A tyrosine on a loop near the start of the chain marks this site, where several loops meet short stretches of helix and strand. The target is an IPExxxVDY family protein from an unclassified Aquimarina, and the binder is a helical minibinder of 79 residues. Every structure and binding outcome here is computed, and none is measured.

Target sequence: MDTIHFDIQKSNIEDYLTTAIFVNNIDLKDILFQVEQSQIKDPSLINIAGAYEGISPYIAFHLKNHFLKDTIREYQYYGDRFTLMEYANTGIPGDHTITCQIDICKDVVEWSNFKNFDSLTAIEFDYSDIGSFRFERKQYEAAISTLCNNQIKELYV

Starting binder: MEKFIKDLIEFAEDVIRRYTSGKMSNEEFREKHREFLRRYDEIKRRYYKLSEEEKKRILKLNHKLKNLSNILLFLKDLQ

Folding the sequences together gives this model.
Amino acid sequence: MDTIHFDIQKSNIEDYLTTAIFVNNIDLKDILFQVEQSQIKDPSLINIAGAYEGISPYIAFHLKNHFLKDTIREYQYYGDRFTLMEYANTGIPGDHTITCQIDICKDVVEWSNFKNFDSLTAIEFDYSDIGSFRFERKQYEAAISTLCNNQIKELYV
Amino acid sequence: MEKFIKDLIEFAEDVIRRYTSGKMSNEEFREKHREFLRRYDEIKRRYYKLSEEEKKRILKLNHKLKNLSNILLFLKDLQ
């Protein structure tokens, strides 16, 4: 079984908070960077690999329960697919966002079928080397609950 | 485009300030939030027609708008 945890971080771009995702103690941005950088043939596009920023912890944990599939319309796609992180190079919601299918079963939560959102500026990466992540449901829910209870009060600026 | 985004940022900041200080009713907040969303959607539609230089100039403003949009959603949920 894979493990997941989250961290609330300050954006490197502007003064707000983002949700970092760690799978097996590795930042998901770094997992994605490794898969994406090898697929970039055009040197002018090298800055695209791993260029993600986490979604607002307000949406993820306080207003909604994003990673339990209760989220805003803008973060939902056909086939039980959900935004994981947004593209940092534009700041436009929906542009080149990294998504996956989330399936919540009795004892397991599965993240599968990783894909960038199709936009006019997007490169479609092949994520078959990632395959899927399978989390024990209790561990997944505990990781989410930790963030719901502890840190969101400071998001008002 | 840059002026349009800056004007929307100021609009959102004013709504947040007035609502959180008790100077705006819930009904007025909902009306202002709808206006914000309409103008934000226009920015999203126009973004992809901009030159690469224009896109770079407005990058930080786009992220600020995204953050302000999330704050407005938070405040709406408190109603």

## Trial 1

The binder mutations are lysine 44 to valine, histidine 63 to glutamate, leucine 73 to methionine and aspartate 77 to valine. His63 hydrogen-bonds to target Tyr16 and the Ala88 backbone; the others touch target Pro93, Ile59 and Leu63, respectively. Predicted affinity falls sharply, and no reliable pose emerges. Glutamate may be repelled by nearby target Glu53.

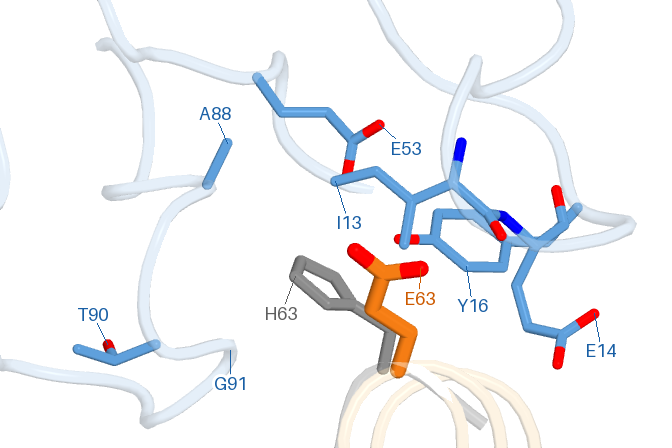
Histidine 63 to glutamate, laid onto the starting pose, with the old side chain gray, the new orange, and target residues including Tyr16 and Glu53 blue. Here and below, any dashes link polar atoms that lie close in one sampled model; the text goes by what most predictions agree on, which may be fewer bonds.

## Trial 2

Again from the start, asparagine 67 goes to tyrosine and leucine 73 to histidine. The originals touch target Tyr16 and Ile59, respectively. This binder is predicted to bind more weakly. Its placement is uncertain, but polar histidine may suit the target isoleucine poorly.

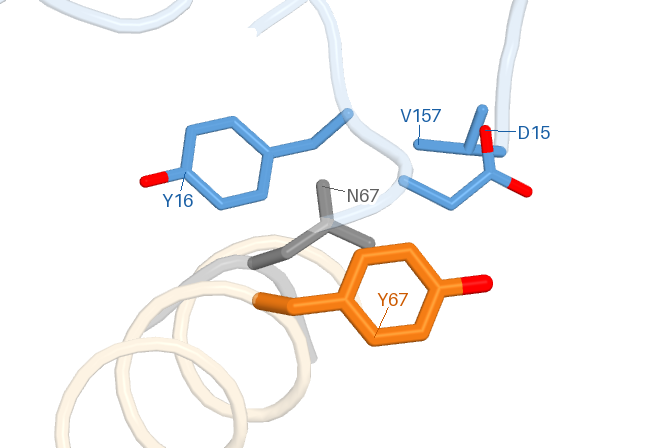
Asparagine 67 to tyrosine, with target Asp15, Tyr16 and Val157.

## Trial 3

Tyrosine 47, lying against target Thr90 and Ile92, goes to phenylalanine, and lysine 60, grazing target Ile13 and Glu14, to arginine. The prediction is strongly affinity-reducing. Without a dependable pose, contacts cannot explain why such conservative changes cost so much.

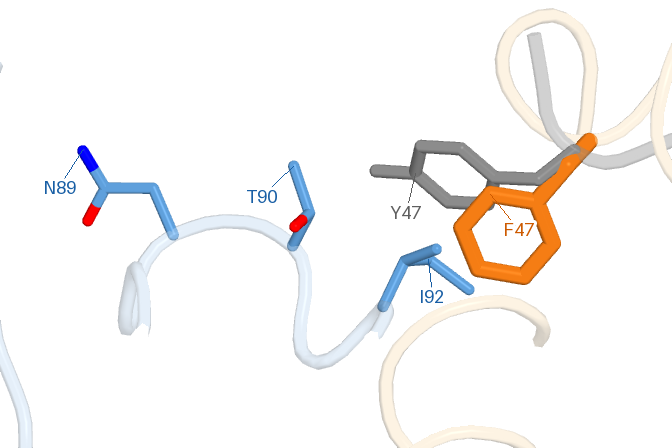
Tyrosine 47 to phenylalanine on the starting pose, with target Thr90 and Ile92.

## Trial 4

Tyrosine 47 now goes to histidine, and aspartate 77, touching target Leu63, to tyrosine. The pair seems to diminish modelled affinity greatly. The geometry is unresolved, though smaller histidine may cover target Ile92 less well.

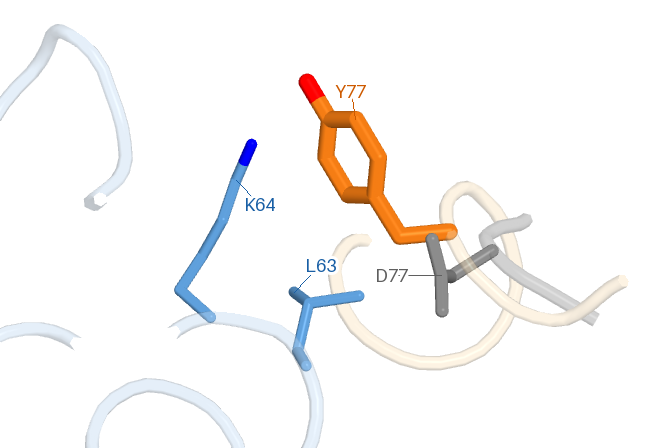
Aspartate 77 to tyrosine, with target Leu63 and Lys64.

## Trial 5

Leucine 59, resting on target Asn89 and Thr90, goes to valine, and lysine 64, brushing target Glu14, to histidine. Grafting these onto the starting design loosens its predicted grip and leaves the pose unsettled. Valine may be too short to reach the loop.

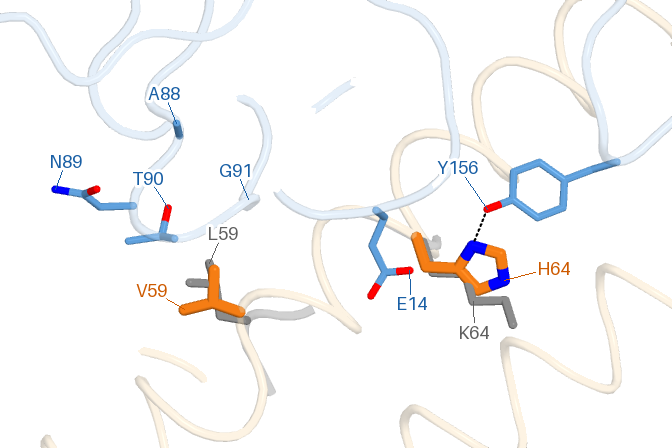
Leucine 59 to valine and lysine 64 to histidine, with target Glu14, Asn89 and Thr90.

## Trial 6

Glutamate 42 goes to alanine, arginine 45 to glutamate, tyrosine 48 to lysine and asparagine 70 to glutamine. The first two lack steady contacts; Tyr48 hydrogen-bonds to target Asp95, and Asn70 touches target Ser56. Computed affinity falls, with no clear placement. Lysine may not replace the ring's packing against target Ile92 and Leu120.

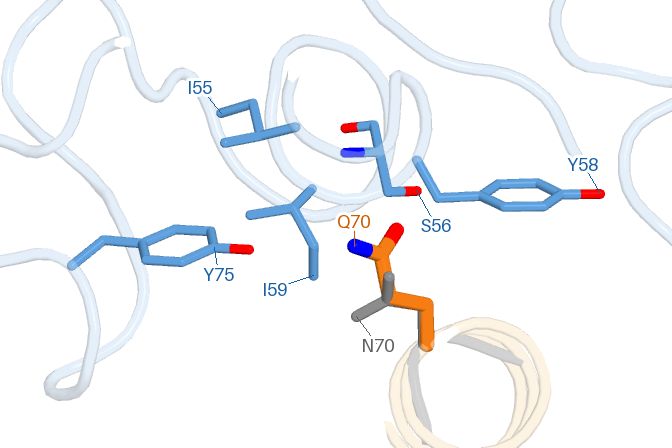
Asparagine 70 to glutamine on the starting pose, with target Ser56, Ile59 and Tyr75.

## Trial 7

Lysine 66, salt-bridged to target Glu53, goes to histidine, and leucine 75, outside the interface, to glutamine. Binding is predicted to be much weaker. No trustworthy pose results, but histidine, shorter and mostly neutral, probably cannot sustain the bridge.

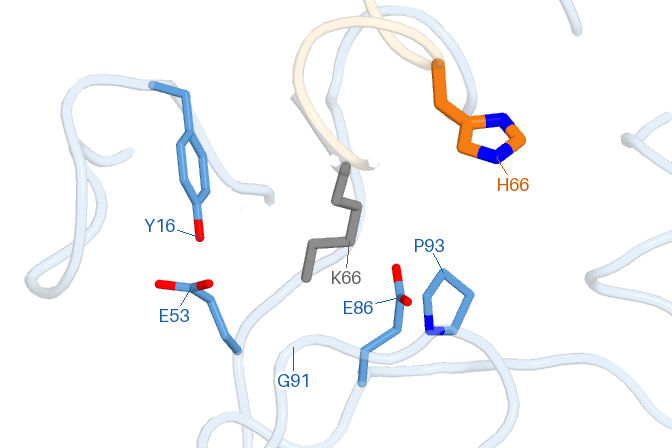
Lysine 66 to histidine on the starting pose, with target Glu53, Glu86 and Pro93.

## Trial 8

Tyrosine 48 goes to histidine, leucine 59 to proline, lysine 64 to glycine and phenylalanine 74 to tyrosine. Phe74 sits against target Tyr58, His62 and Tyr156. The set is computed to be strongly affinity-reducing, and its position is uncertain. Proline and glycine plausibly destabilize the binder's third helix, which supplies most of the interface.

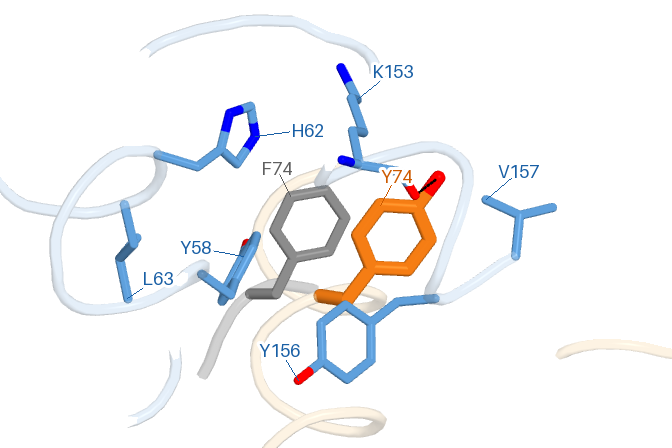
Phenylalanine 74 to tyrosine, with target Tyr58, His62 and Tyr156.

## Trial 9

Tyrosine 47 goes to leucine, tyrosine 48 to arginine, lysine 60 to glutamate and asparagine 62 to serine. Both tyrosines touch target Ile92, and Asn62 hydrogen-bonds to the target's Thr90 backbone. These mutations seem to diminish predicted affinity severely. No convincing pose remains, perhaps because both rings leave that loop.

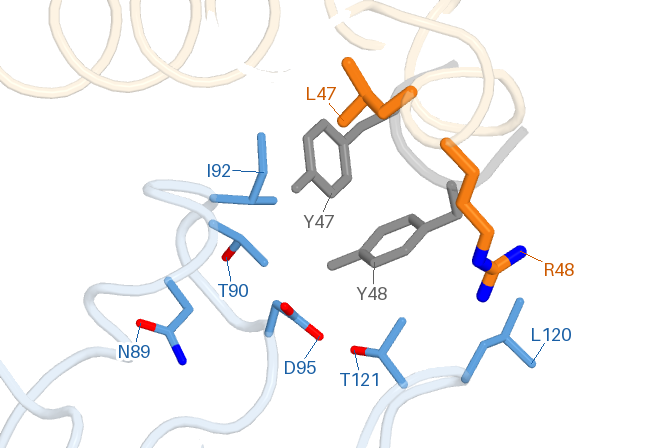
Tyrosine 48 to arginine and tyrosine 47 to leucine on the starting pose, with target Ile92 and Asp95.

## Trial 10

Lysine 64, skimming target Glu14, goes to arginine, and asparagine 70, on target Ser56, to tyrosine. The predicted grip improves greatly, and both mutations carry forward.

Binder Arg64 now rests against target Glu14. Tyr70 keeps its predecessor's contact, reaches target Ile59 and Tyr75, and hydrogen-bonds to target Glu86. Its ring probably fills spare room while positioning the hydroxyl, although neither mutation is tested alone.

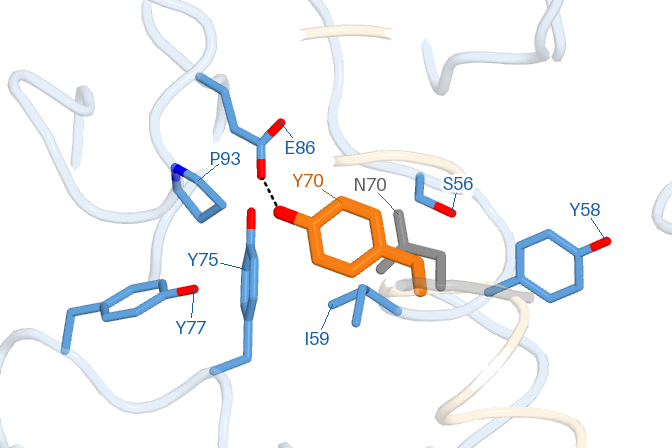
Asparagine 70 to tyrosine, with target Ser56, Ile59, Tyr75 and Glu86.

## Trial 11

Asparagine 62 goes to tyrosine, tyrosine 70 and phenylalanine 74 to leucine, and leucine 75 to glutamate. Tyr70 bonds to target Glu86, while Phe74 meets target Tyr58, His62 and Leu63. Expected affinity falls far below that of the best design so far. The pose is unreliable; losing both rings and the hydroxyl may contribute.

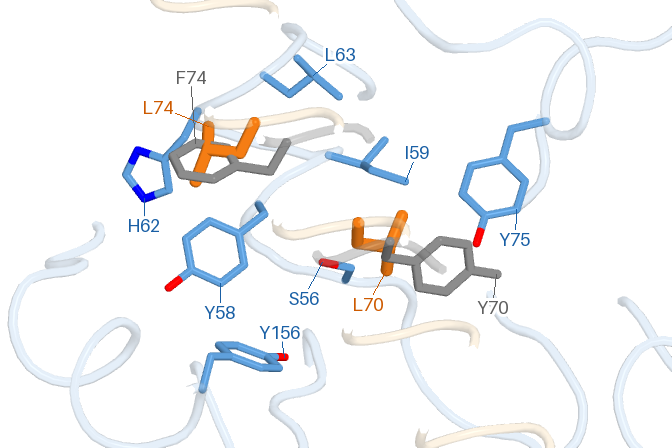
Tyrosine 70 and phenylalanine 74 to leucine, with target Tyr58, Ile59 and His62.

## Trial 12

Asparagine 67, on target Tyr16, goes to tyrosine, and leucine 78, without a lasting contact, to methionine. The modelled binder binds more weakly. Tyr67 adds contact with target Tyr58, but binder Lys66 loses its bridge to target Glu53, which may outweigh the extra packing.

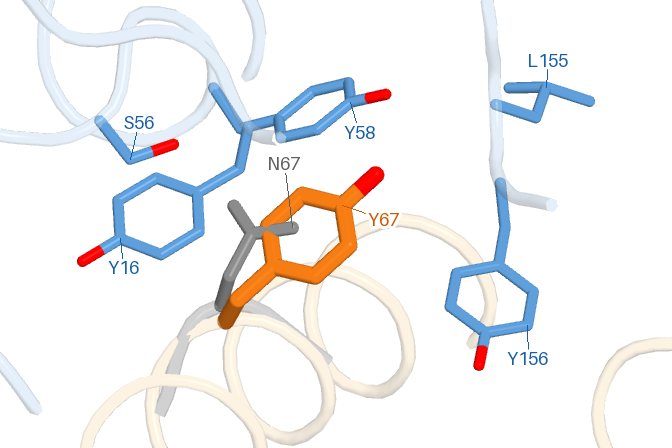
Asparagine 67 to tyrosine, with target Tyr16 and Tyr58.

## Trial 13

Tyrosine 48 goes to phenylalanine, arginine 64 to lysine, and isoleucine 71 and phenylalanine 74 to leucine. Tyr48 bonds to target Asp95, Arg64 touches target Glu14, and the others meet target Tyr58. The prediction is strongly affinity-reducing. Both leucines still reach Tyr58, but the Asp95 hydrogen bond and the bridge to target Glu53 disappear, suggesting that these polar links matter.

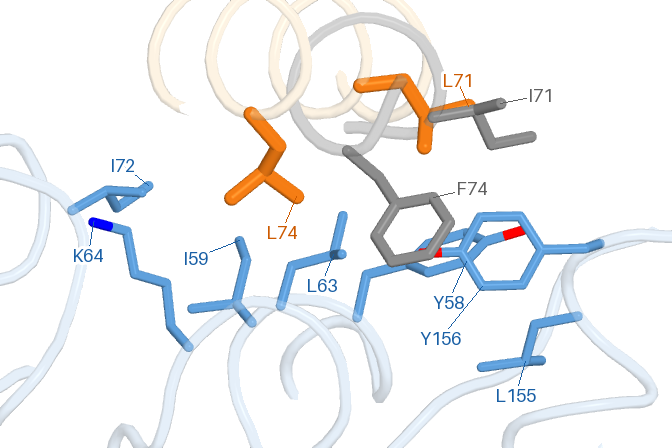
Phenylalanine 74 and isoleucine 71 to leucine, with target Tyr58, Ile59 and Leu63.

## Trial 14

Glutamate 13, with no steady partner, goes to lysine, and aspartate 77, on target Leu63, to histidine. Adding these to the best design so far seems to enhance predicted affinity, and both are kept.

Binder Lys13 reaches target Val157. His77 retains its contact, adds target Ile72 and hydrogen-bonds to target Glu74. Shedding two negative charges may also suit this acidic target.

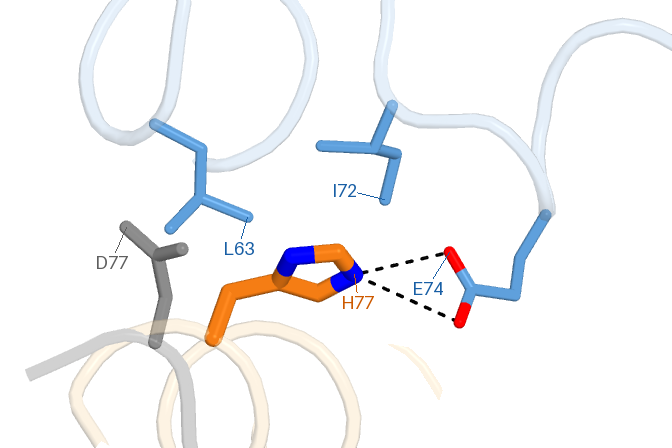
Aspartate 77 to histidine, with target Leu63, Ile72 and Glu74.

## Trial 15

Lysine 13 goes to isoleucine, histidine 63 to arginine, arginine 64 to histidine and asparagine 67 to valine. Lys13 touches target Val157, which Arg64 only grazes; His63 bonds to target Tyr16, and Asn67 to the target's Tyr156 backbone. The computed grip loosens drastically, leaving no settled pose. Arginine may not fit the histidine's niche, and valine's side chain cannot hydrogen-bond.

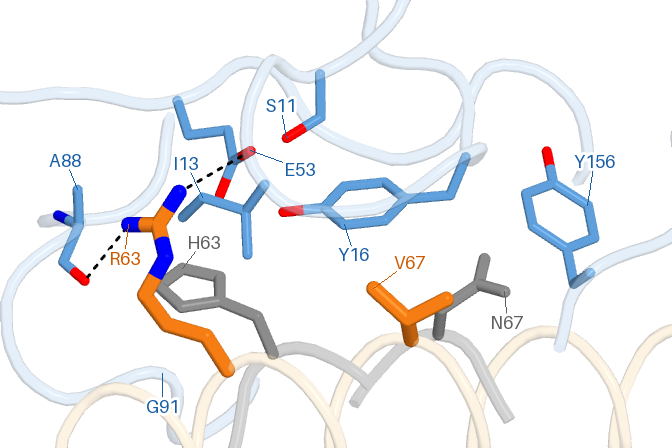
Histidine 63 to arginine and asparagine 67 to valine, with target Tyr16, Ala88 and Tyr156.

## Trial 16

Threonine 20 goes to arginine, isoleucine 58 to valine, asparagine 62 to threonine and asparagine 67 to histidine. Thr20 brushes target Leu155, Ile58 lacks steady contacts, and the asparagines bond to the target backbone at Thr90 and Tyr156. Predicted affinity rises, and all four are kept.

Binder Arg20 settles against target Leu155. Thr62 preserves the backbone bond and adds target Ile92, while His67 bonds to the target backbone at both Leu155 and Tyr156. Extending contacts while retaining hydrogen bonds probably helps, though individual contributions cannot be separated.

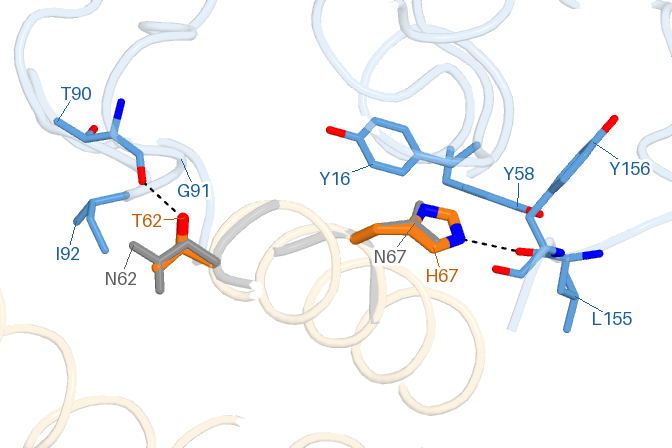
Asparagine 67 to histidine and asparagine 62 to threonine, with target Thr90, Ile92, Leu155 and Tyr156.

## What the target wants

The best design overall combines the mutations of trials 10, 14 and 16. It has a confidently modelled interface and is predicted to bind far better than the start.

Final binder: MEKFIKDLIEFAKDVIRRYRSGKMSNEEFREKHREFLRRYDEIKRRYYKLSEEEKKRVLKLTHRLKHLSYILLFLKHLQ

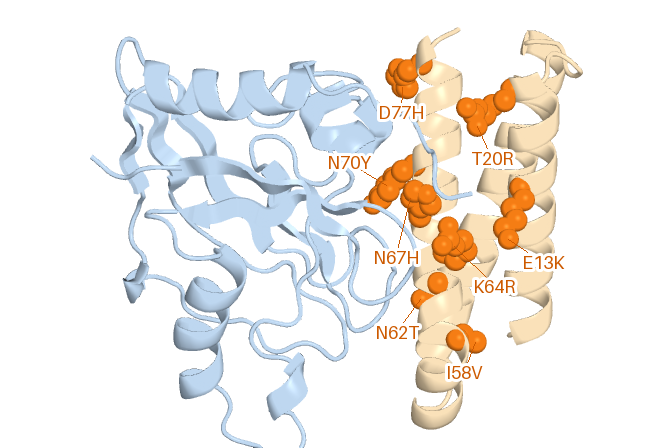
The final complex, with the target pale blue, the binder pale orange and side chains that differ from the start as orange spheres.

Because mutations always come in groups, each position's preference is an inference. The predictions favor an interface carried by the binder's third helix: His63 bonding to target Tyr16, positive Arg64 and Lys66 facing target glutamates, Tyr70 offering a ring and a hydroxyl, and Phe74 against target Tyr58. They also favor side chains that both pack and hydrogen-bond, namely binder Thr62, His67 and His77. Binder Tyr47, Tyr48 and Leu59 cover the target loop from Asn89 to Asp95, while long Lys13 and Arg20 reach the target's tail.

The predictions argue against replacing binder His63 or the tyrosines at 47 and 48, breaking the salt bridge from Lys66, or putting proline and glycine into the third helix. Extra packing bought at the cost of an established polar contact is also disfavored.